# Shaping an antibody interface for Pcc1

The target is Pcc1 from Halobacteria, a subunit of the KEOPS complex. Its site combines a largely nonpolar helical surface with charged side chains on the helices and neighboring strands. The binder is an antibody Fv of 236 residues.

Target sequence, possibly a single domain of the protein: MTHRTSLVFSYDTPRVAAAVYGAVRVEAGDIEGDRTDAAVERDGDTVRVTVEGADLTALRAGVNTWTTLVGVAESTYETGRRTATQHS

Starting Fv: VH: QVQLQQSGPRLVRPSQTLSLTCAISGDSISSSFVLWSWIRQSPSRGLEWLGRTYFLLRPNDDYAVSVKSRITVNPDTSRNQFTLQLNSVTPEDTALYYCARMPFYVDDDDDDFEYWGQGTLVTVSS VL: QSALTQPASVSGSPGQSITISCTGTSSDVRYYNFDSWYQQHPDKAPKVLLYEASKRPSGVSSRFSGSKSGNTASLTISGLQAEDQADYHCSSLGRRGKLVFGGGTKLTVL

Here is the predicted structure of the unmutated complex.
Amino acid sequence: MTHRTSLVFSYDTPRVAAAVYGAVRVEAGDIEGDRTDAAVERDGDTVRVTVEGADLTALRAGVNTWTTLVGVAESTYETGRRTATQHS
Amino acid sequence: QVQLQQSGPRLVRPSQTLSLTCAISGDSISSSFVLWSWIRQSPSRGLEWLGRTYFLLRPNDDYAVSVKSRITVNPDTSRNQFTLQLNSVTPEDTALYYCARMPFYVDDDDDDFEYWGQGTLVTVSS
Amino acid sequence: QSALTQPASVSGSPGQSITISCTGTSSDVRYYNFDSWYQQHPDKAPKVLLYEASKRPSGVSSRFSGSKSGNTASLTISGLQAEDQADYHCSSLGRRGKLVFGGGTKLTVL
């Protein structure tokens, strides 16, 4: 049996969602394993991560890992924005 | 406007190290959400991604499995450029080498487009 | 060897529509996160024609359209013109975020 859940991240603009989506896709190789898997989609200002796990423990671990990755992408985007603003 | 200008030798002897440089104008090598990539093209293998360097909270690199043991891609923030080093080359490494700026995402409002260098044909032979 | 399969060549007459396929060779559909199509004229670097499988950058003709389903992406060129004669490459981010290109397709216009 496969356990599944969806994580939905909404942003103020489609541009932020695109940046988060791009970063998550590039970094995914370090996270996926045999016991968990995920699919990442973007629609407008929303990023959806559908996580699957072989059991509830694997699902919870996958959810925590993907939530952390999204947080890294968000933080990187904010750092890039602050740097560009400081140059203006 | 972003431009990528390649430089480096066009003839390299077998067993030596191939070194190419990609100089960036109109953008910074330290820009977030940009992949600074090397790709090569040959008749036998077509387009082949070799690796990249990028900044996502920290400097990162990532290499194709086929060349992982021989390749290094280094950013140089002081000169705003990045390099390819490929060790122990053989005639099978003869190819047209490109550097490229590949953004994580494309946004027409921001003109954040993919840009390729002009290409460098490198021949590996005695 | 490319993990994405394209026909080696396709041909068409001016005004016709043609479709170029890009098919993943693994049965695991998660290996195929199709991203871009590139057009490459002789002695030129590849140029992005489509991104995110079907989106066009500014300046690319609406004659170029893309789609994907399962382990296959498709590029359709409508209203074929002589200038469309070029090589076409597909790409995908693989499961580990590594970029993979198809073998390329040479399009001949009559």
């Amino acid at each position: 049996m496969t356990h599944r859940t969806s994580l939905v991240f909404s942003y103020d603009t489609p541009r932020v969602a695109a940046a988060v989506y791009g970063a998550v896709r590039v970094e995914a190789g370090d996270i996926e394993g045999d016991r968990t898997d995920a699919a990442v989609e973007r629609d407008g200002d929303t990023v959806r991560v559908t996580v699957e796990g072989a059991d509830l423990t694997a699902l919870r671990a996958g959810v925590n890992t993907w939530t952390t990755l999204v947080g890294v992408a968000e933080s990187t985007y904010e750092t890039g924005r602050r740097t560009a603003t400081q140059h203006s | 406007q972003v431009q990528l200008q390649q430089s480096g030798p066009r003839l390299v002897r077998p067993s030596q190290t191939l070194s190419l440089t990609c100089a960036i104008s109109g953008d910074s090598i330290s820009s977030s959400f940009v992949l600074w990539s090397w790709i090569r093209q040959s008749p036998s293998r077509g387009l082949e991604w070799l690796g990249r360097t990028y900044f996502l909270l920290r400097p990162n690199d990532d290499y194709a499995v086929s060349v992982k043991s021989r390749i290094t891609v280094n950013p140089d923030t002081s000169r705003n450029q990045f390099t390819l080093q490929l060790n122990s080359v053989t005639p099978e490494d003869t190819a047209l080498y490109y550097c490229a700026r590949m953004p994580f995402y494309v946004d027409d409002d921001d003109d954040d487009f993919e840009y390729w260098g002009q290409g460098t044909l490198v021949t590996v032979s005695s | 060897q490319s993990a994405l399969t394209q026909p080696a060549s396709v041909s068409g007459s001016p005004g016709q529509s043609i479709t170029i396929s890009c098919t993943g060779t693994s049965s695991d559909v998660r290996y195929y996160n199709f991203d871009s199509w590139y057009q490459q004229h002789p002695d030129k670097a590849p140029k992005v024609l489509l991104y995110e499988a079907s989106k066009r950058p500014s300046g690319v003709s609406s004659r170029f359209s893309g789609s994907k389903s399962g382990n296959t992406a498709s590029l359709t060129i409508s209203g074929l013109q002589a200038e469309d004669q070029a090589d076409y490459h597909c790409s995908s981010l693989g499961r580990r975020g590594k970029l993979v290109f198809g073998g390329g397709t040479k399009l001949t216009v009559l």

Heavy-chain residues carry the prefix H:, light-chain residues carry L:, and target residues have no prefix. Numbering runs sequentially along each chain and follows no antibody scheme. All structures here are predictions, and every outcome is computed from them rather than measured.

At the start, the heavy chain covers the helical patch around Ala19, Ala23, Val26, Thr76 and Tyr77, while the light chain forms salt bridges with Arg25, Asp37 and Arg42. Each step makes one or more swaps in the incumbent, the best design so far, and is judged against it.

## Step 1. L:K55D + L:L93F

This pair of swaps is computed to be favorable. In CDR-L2, L:Lys55 holds a positive charge near Arg42. The aspartate only grazes that arginine, but plausibly relieves the repulsion. In CDR-L3, L:Phe93 lies against Arg25 as the leucine did, now offering a flat ring of the kind that often suits arginine.

The heavy chain also gains contacts: H:Phe33 with Ala73, H:Leu56 with Val72, and a hydrogen bond from H:Arg52 to the Val26 backbone. Neither swap can be credited alone, and both pass into the new incumbent.

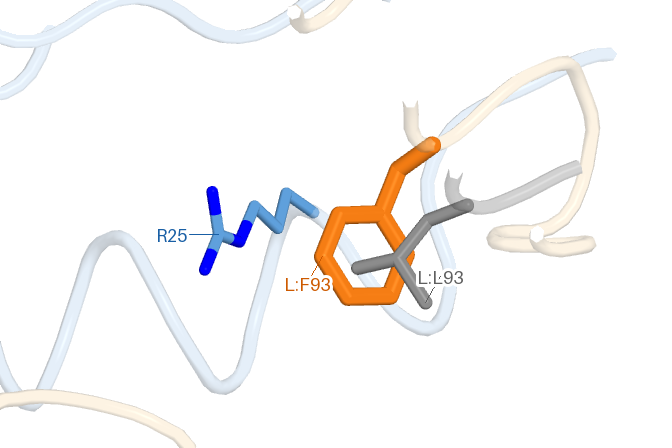
L:L93F beside Arg25, with the old side chain in gray, the new one in orange and the target in blue. Each close-up shows one of several predicted models, with close polar atoms joined by dashes; the discussion ignores those that don't recur across predictions.

## Step 2. H:F33I

H:F33I is computed to be unfavorable. The ring of H:Phe33, in CDR-H1, spans Ala19, Ala73, Thr76 and Tyr77. Isoleucine meets only Gly80, and the bond from H:Arg52 to the Val26 backbone disappears. Both side chains are hydrophobic, so reach and shape appear to matter here. The incumbent keeps its phenylalanine.

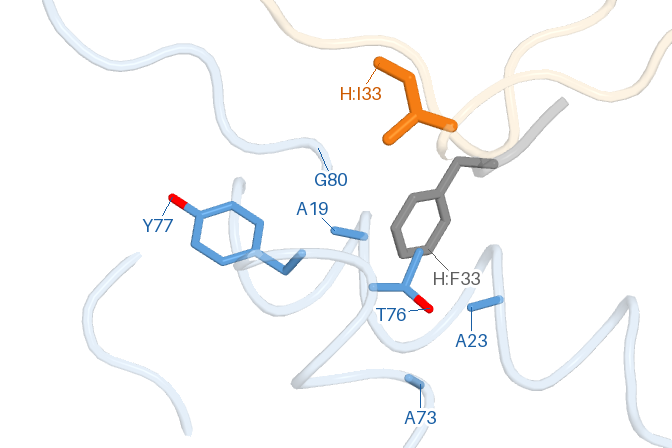
H:F33I with Ala19, Ala73, Thr76, Tyr77 and Gly80.

## Step 3. H:F33D + L:R96K

Together, these swaps are computed to be strongly unfavorable, and neither is kept. H:Asp33 finds no lasting partner on the patch that the ring covered. In CDR-L3, the main-chain hydrogen bond of L:Arg96 to Ala28 shifts to Gly29 with lysine, and elsewhere L:Asn33 loses its bond to the Val40 backbone.

Lysine preserves the charge, whereas aspartate brings a short, strongly hydrated group to a mostly nonpolar surface. The aspartate is therefore the likelier cause, although this step does not isolate it.

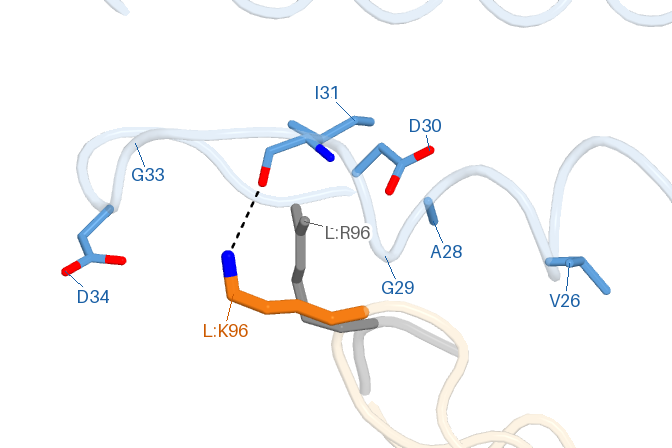
L:R96K near Ala28, Gly29 and Asp30.

## Step 4. H:L56N + H:F104L

The computed effect of this pair is unfavorable. H:Leu56 in CDR-H2 rests against Val72 and Thr76, while the polar asparagine merely brushes Thr76. H:Phe104 in CDR-H3 covers Gly22, Ala23 and Val26 and bonds through its backbone to Arg25, but leucine retains only Gly22.

Neighbors shift too: H:Leu35 leaves Val26, and H:Asn60 replaces H:Tyr54 as a hydrogen-bond partner of Glu27. Thinner nonpolar packing at either swapped position could explain the result. The incumbent stands.

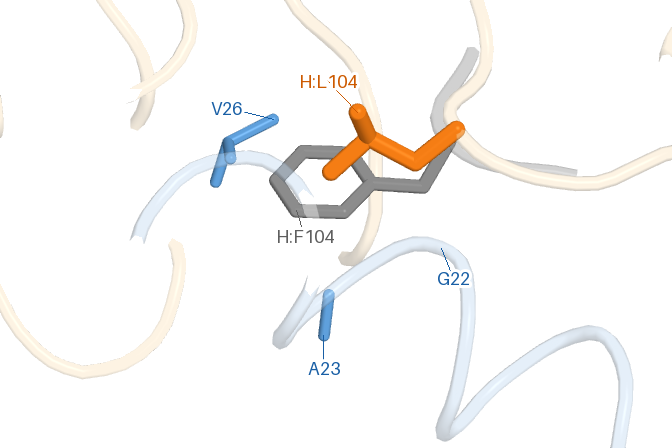
H:F104L with Gly22, Ala23 and Val26.

## Step 5. H:F33D + H:L57V

This combination is computed to be strongly unfavorable and is discarded. H:Asp33 again gives up the ring's contacts, while H:Val57 still touches Val72 as the leucine did. The salt bridge from H:Asp109 to Arg15 and the bond from L:Asn33 to Val40 are also lost. Steps 3 and 5 pair H:F33D with different conservative swaps and both fare very poorly, which strengthens the suspicion that this patch rejects a carboxylate.

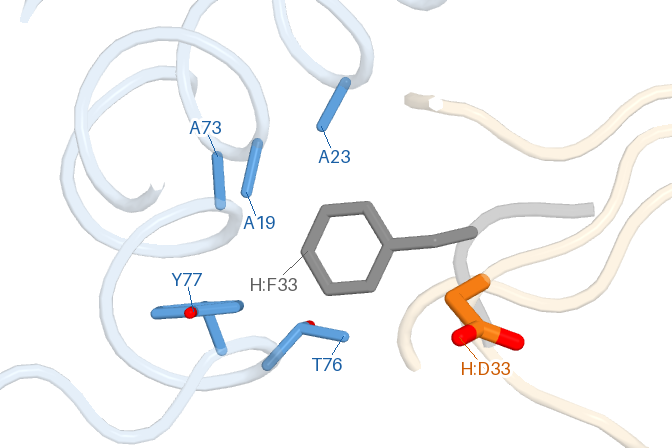
H:F33D with Ala19, Ala23, Ala73, Thr76 and Tyr77.

## Step 6. H:L35W + L:R95N

These swaps are computed to be unfavorable. H:Trp35 contacts Val26 just as leucine does, so its bulk wins no new partner. L:Arg95 forms salt bridges with Asp30 and Asp37, which the neutral asparagine exchanges for a hydrogen bond to the Asp30 backbone.

Meanwhile H:Arg52 loses its bond to Val26, H:Tyr54 its bond to Glu27, and H:Phe104 its packing against Val26. Crowding by tryptophan and lost charge pairing are both plausible causes. Neither swap goes forward.

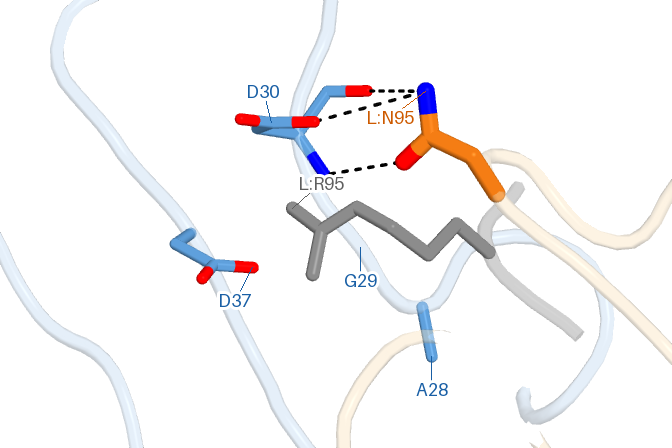
L:R95N near Asp30 and Asp37.

## Step 7. H:Y105N

On its own, H:Y105N is computed to be strongly unfavorable. This CDR-H3 tyrosine lies across Ala18, Ala19 and Tyr77, whereas asparagine makes only glancing contact with Arg15 and Ala19. Hydrogen bonds from other binder residues to the Val26 and Val40 backbones also lapse. Alanines leave a shallow surface that a broad ring can cover, and a small amide probably cannot do the same job. The tyrosine stays.

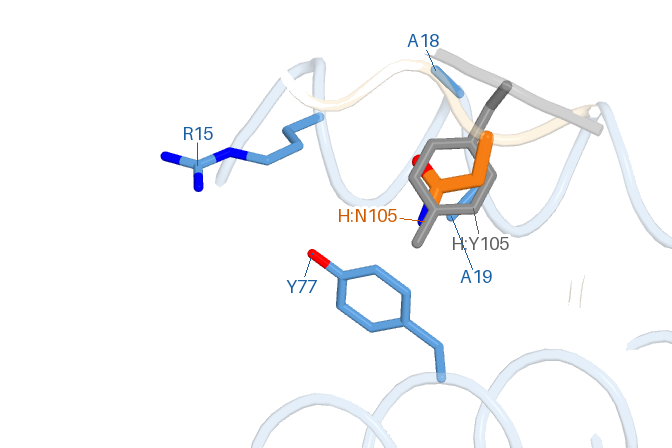
H:Y105N with Arg15, Ala18, Ala19 and Tyr77.

## Step 8. H:Y54F

Removing a hydroxyl through H:Y54F is computed to be unfavorable. The ring remains against Val26 and adds Ala23, but it can no longer hydrogen-bond to Glu27. Elsewhere, a new salt bridge from L:Arg96 to Glu32 comes with the loss of the H:Asp109 bridge to Arg15 and the bonds to the Val26 and Val40 backbones. Tyrosine seems to suit this spot because it serves a nonpolar residue and its acidic neighbor at once, and the incumbent retains it.

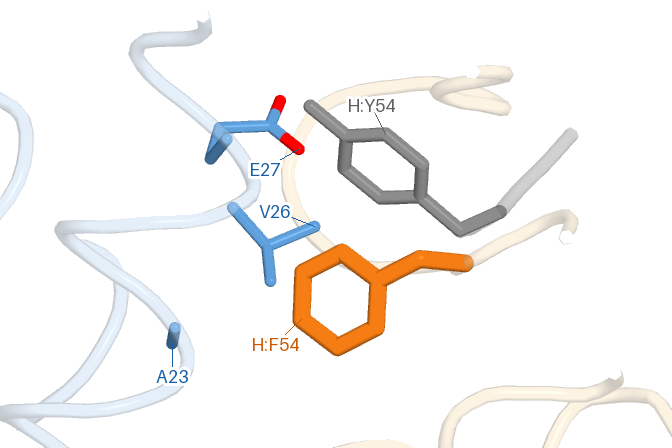
H:Y54F beside Ala23, Val26 and Glu27.

## Step 9. H:F33V

For H:F33V, the computed outcome is unfavorable, so the incumbent is unchanged. Valine scarcely reaches Thr76 and misses Ala19, Ala73 and Tyr77. H:Phe104 also slips off Val26, and H:Asp109 loses its bridge to Arg15. As with isoleucine, a branched aliphatic group appears too compact to replace the ring.

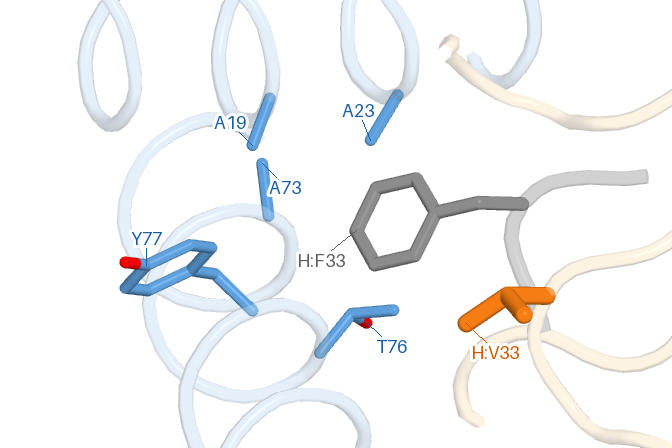
H:F33V with Ala19, Ala73, Thr76 and Tyr77.

## Step 10. H:D107W + L:N33M

The pair is computed to be unfavorable and is set aside. H:Trp107 still leans on Arg15 but lacks the aspartate's salt bridge. In CDR-L1, L:Asn33 hydrogen-bonds to Tyr21 and the Val40 backbone, while methionine instead settles against Arg25. Each swap sacrifices specific polar interactions and leaves only packing, so either or both may be responsible.

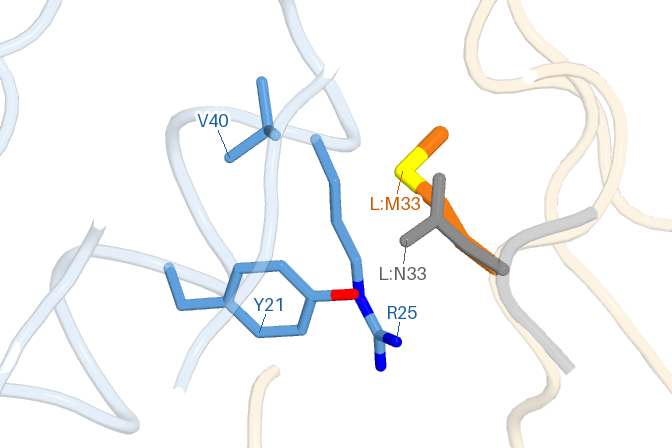
L:N33M among Tyr21, Arg25 and Val40.

## Step 11. H:R52W

H:R52W is computed to be strongly unfavorable. H:Arg52 in CDR-H2 lies against Val26 and hydrogen-bonds to its backbone. Tryptophan holds no consistent contact, and the whole Fv sits differently on the target. A rigid indole may not fit where the slender, flexible arginine does, though the rearrangement makes any local explanation tentative. Arginine is retained.

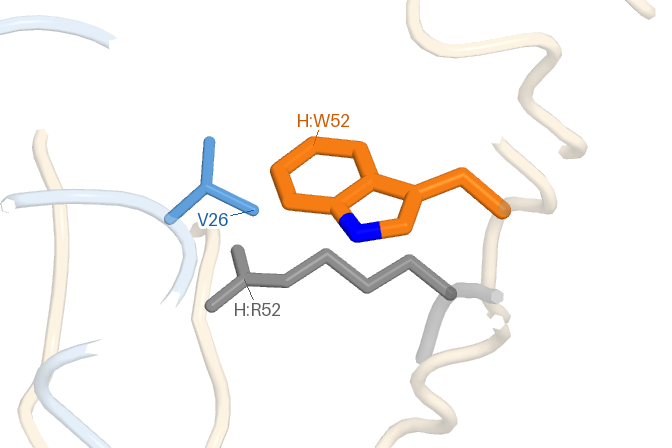
H:R52W with Val26.

## Step 12. H:F104I

H:F104I is computed to be favorable. Isoleucine keeps Gly22 and Val26 but gives up Ala23 and the backbone bond to Arg25, so its own contacts do not explain the gain.

The benefit may come from CDR-H2. There H:Leu56 moves from Val72 and Thr76 onto Ala23, H:Leu57 reaches Glu27, and H:Arg58 forms a salt bridge with Asp30. The leucine of step 4 did not keep Val26, but it came with H:L56N, so the two isomers cannot be compared cleanly. H:Ile104 joins the incumbent.

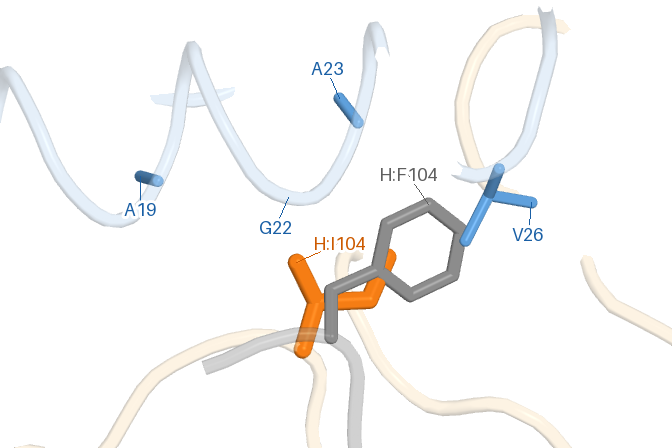
H:F104I with Ala19, Gly22, Ala23 and Val26.

## Step 13. L:G97R

The computed effect of L:G97R is strongly unfavorable. L:Gly97 in CDR-L3 skims Arg25, Val26, Ala28 and Gly29. Arginine presses against Gly29, while the heavy chain loses the H:Tyr54 bond to Glu27 and the packing of H:Ile104 with Val26 and H:Tyr105 with Tyr77. A long side chain may wedge the surfaces apart, or the loop may need glycine's backbone freedom. The glycine remains.

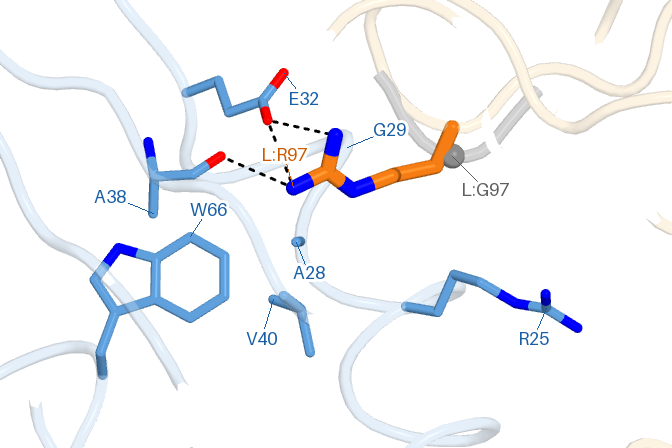
L:G97R near Arg25, Ala28, Gly29 and Glu32.

## Step 14. H:R52M + L:R30N

Replacing these two arginines is computed to be strongly unfavorable. In the incumbent, H:Arg52 touches Val26 only lightly. L:Arg30 in CDR-L1 forms salt bridges with Asp37 and Glu52 and rests on Ala39, despite the nearby positive charge of Arg4.

Neither replacement keeps a stable contact, and the Fv adopts a different placement. The lost bridges are a natural explanation, but changing H:Arg52 alone also moves the Fv in step 11, so either swap could contribute. Both are dropped.

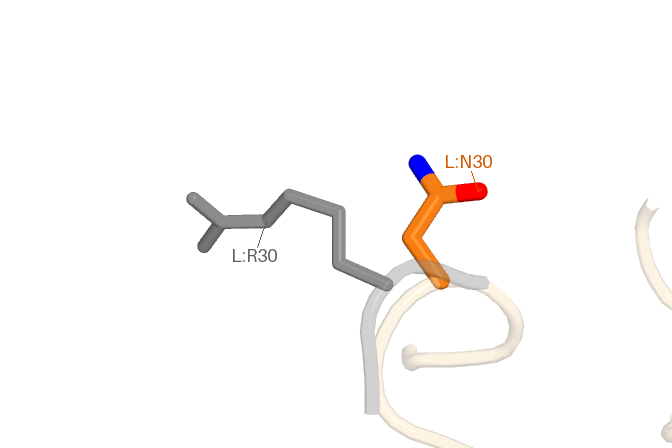
L:R30N, with the old binder laid onto the new pose and no target residue near enough to draw.

## Step 15. L:Y31F

L:Y31F is computed to be roughly neutral. Without the hydroxyl, this CDR-L1 residue loses its hydrogen bond to Asp37 and has no persistent partner, and H:Ile104 also leaves Val26. The bond may be dispensable because L:Arg30 and L:Arg95 already engage Asp37. The contrast with step 8 suggests that a hydroxyl's value depends on its surroundings. With no gain, the incumbent stays.

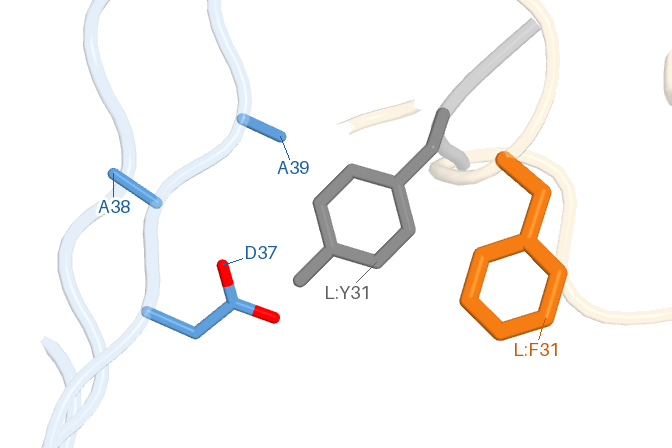
L:Y31F beside Asp37, Ala38 and Ala39.

## Step 16. L:E52D

Shortening an acid through L:E52D is computed to be about neutral. The aspartate in CDR-L2 forms a salt bridge with Arg42 just as the glutamate does, which suggests that either length can deliver the charge. The swap is not adopted.

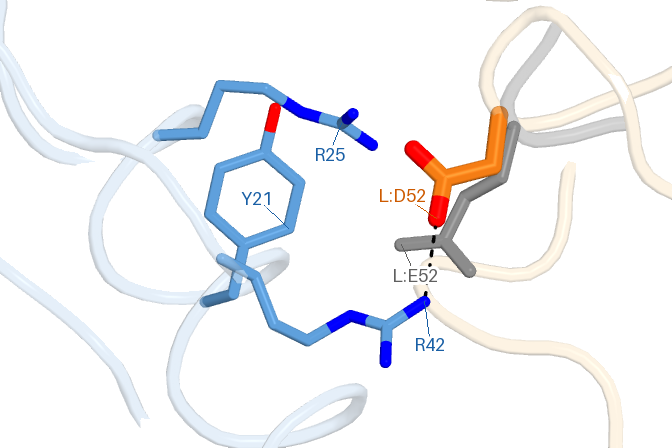
L:E52D with Tyr21, Arg25 and Arg42.

## The resulting design

The best design is the incumbent from step 12, carrying H:F104I + L:K55D + L:L93F. It is computed to be far more favorable than the start, and its interface is predicted with moderate confidence.

Final Fv: VH: QVQLQQSGPRLVRPSQTLSLTCAISGDSISSSFVLWSWIRQSPSRGLEWLGRTYFLLRPNDDYAVSVKSRITVNPDTSRNQFTLQLNSVTPEDTALYYCARMPIYVDDDDDDFEYWGQGTLVTVSS VL: QSALTQPASVSGSPGQSITISCTGTSSDVRYYNFDSWYQQHPDKAPKVLLYEASDRPSGVSSRFSGSKSGNTASLTISGLQAEDQADYHCSSFGRRGKLVFGGGTKLTVL

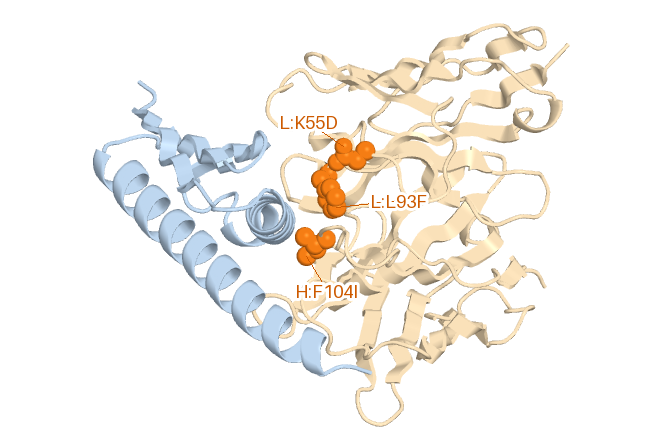
The whole final complex, with Pcc1 in pale blue, the Fv in pale orange and the side chains that differ from the start as orange spheres.

## What Pcc1 asks of a binder

On the helical patch, the predictions favor broad aromatic rings at H:Phe33 and H:Tyr105, covering the surface around Ala19 and Tyr77. Around Val26 they favor aliphatic side chains, as in H:Ile104 and H:Leu35, together with H:Tyr54, whose hydroxyl reaches Glu27. They also favor keeping H:Arg52 and L:Gly97, which appear to matter more than their light contacts suggest.

Around this core, the favored designs match the target's charges. H:Asp107 and H:Asp109 face Arg15, L:Asp35 and the ring of L:Phe93 meet Arg25, and either acid serves at L:52 opposite Arg42. H:Arg58, L:Arg30 and L:Arg95 answer the acidic group of Asp30, Glu32, Asp37 and Glu52, while L:Asn33 bonds to Tyr21. Most of these assignments rest on modelled contacts or paired swaps and are less certain.

The predictions argue against shrinking the rings at H:33 and H:105, especially to small polar groups, against removing the hydroxyl of H:Tyr54, and against tryptophan at H:52 or a long side chain at L:97. More tentatively, they discourage placing a positive charge beside Arg42 or replacing salt-bridging residues with neutral ones.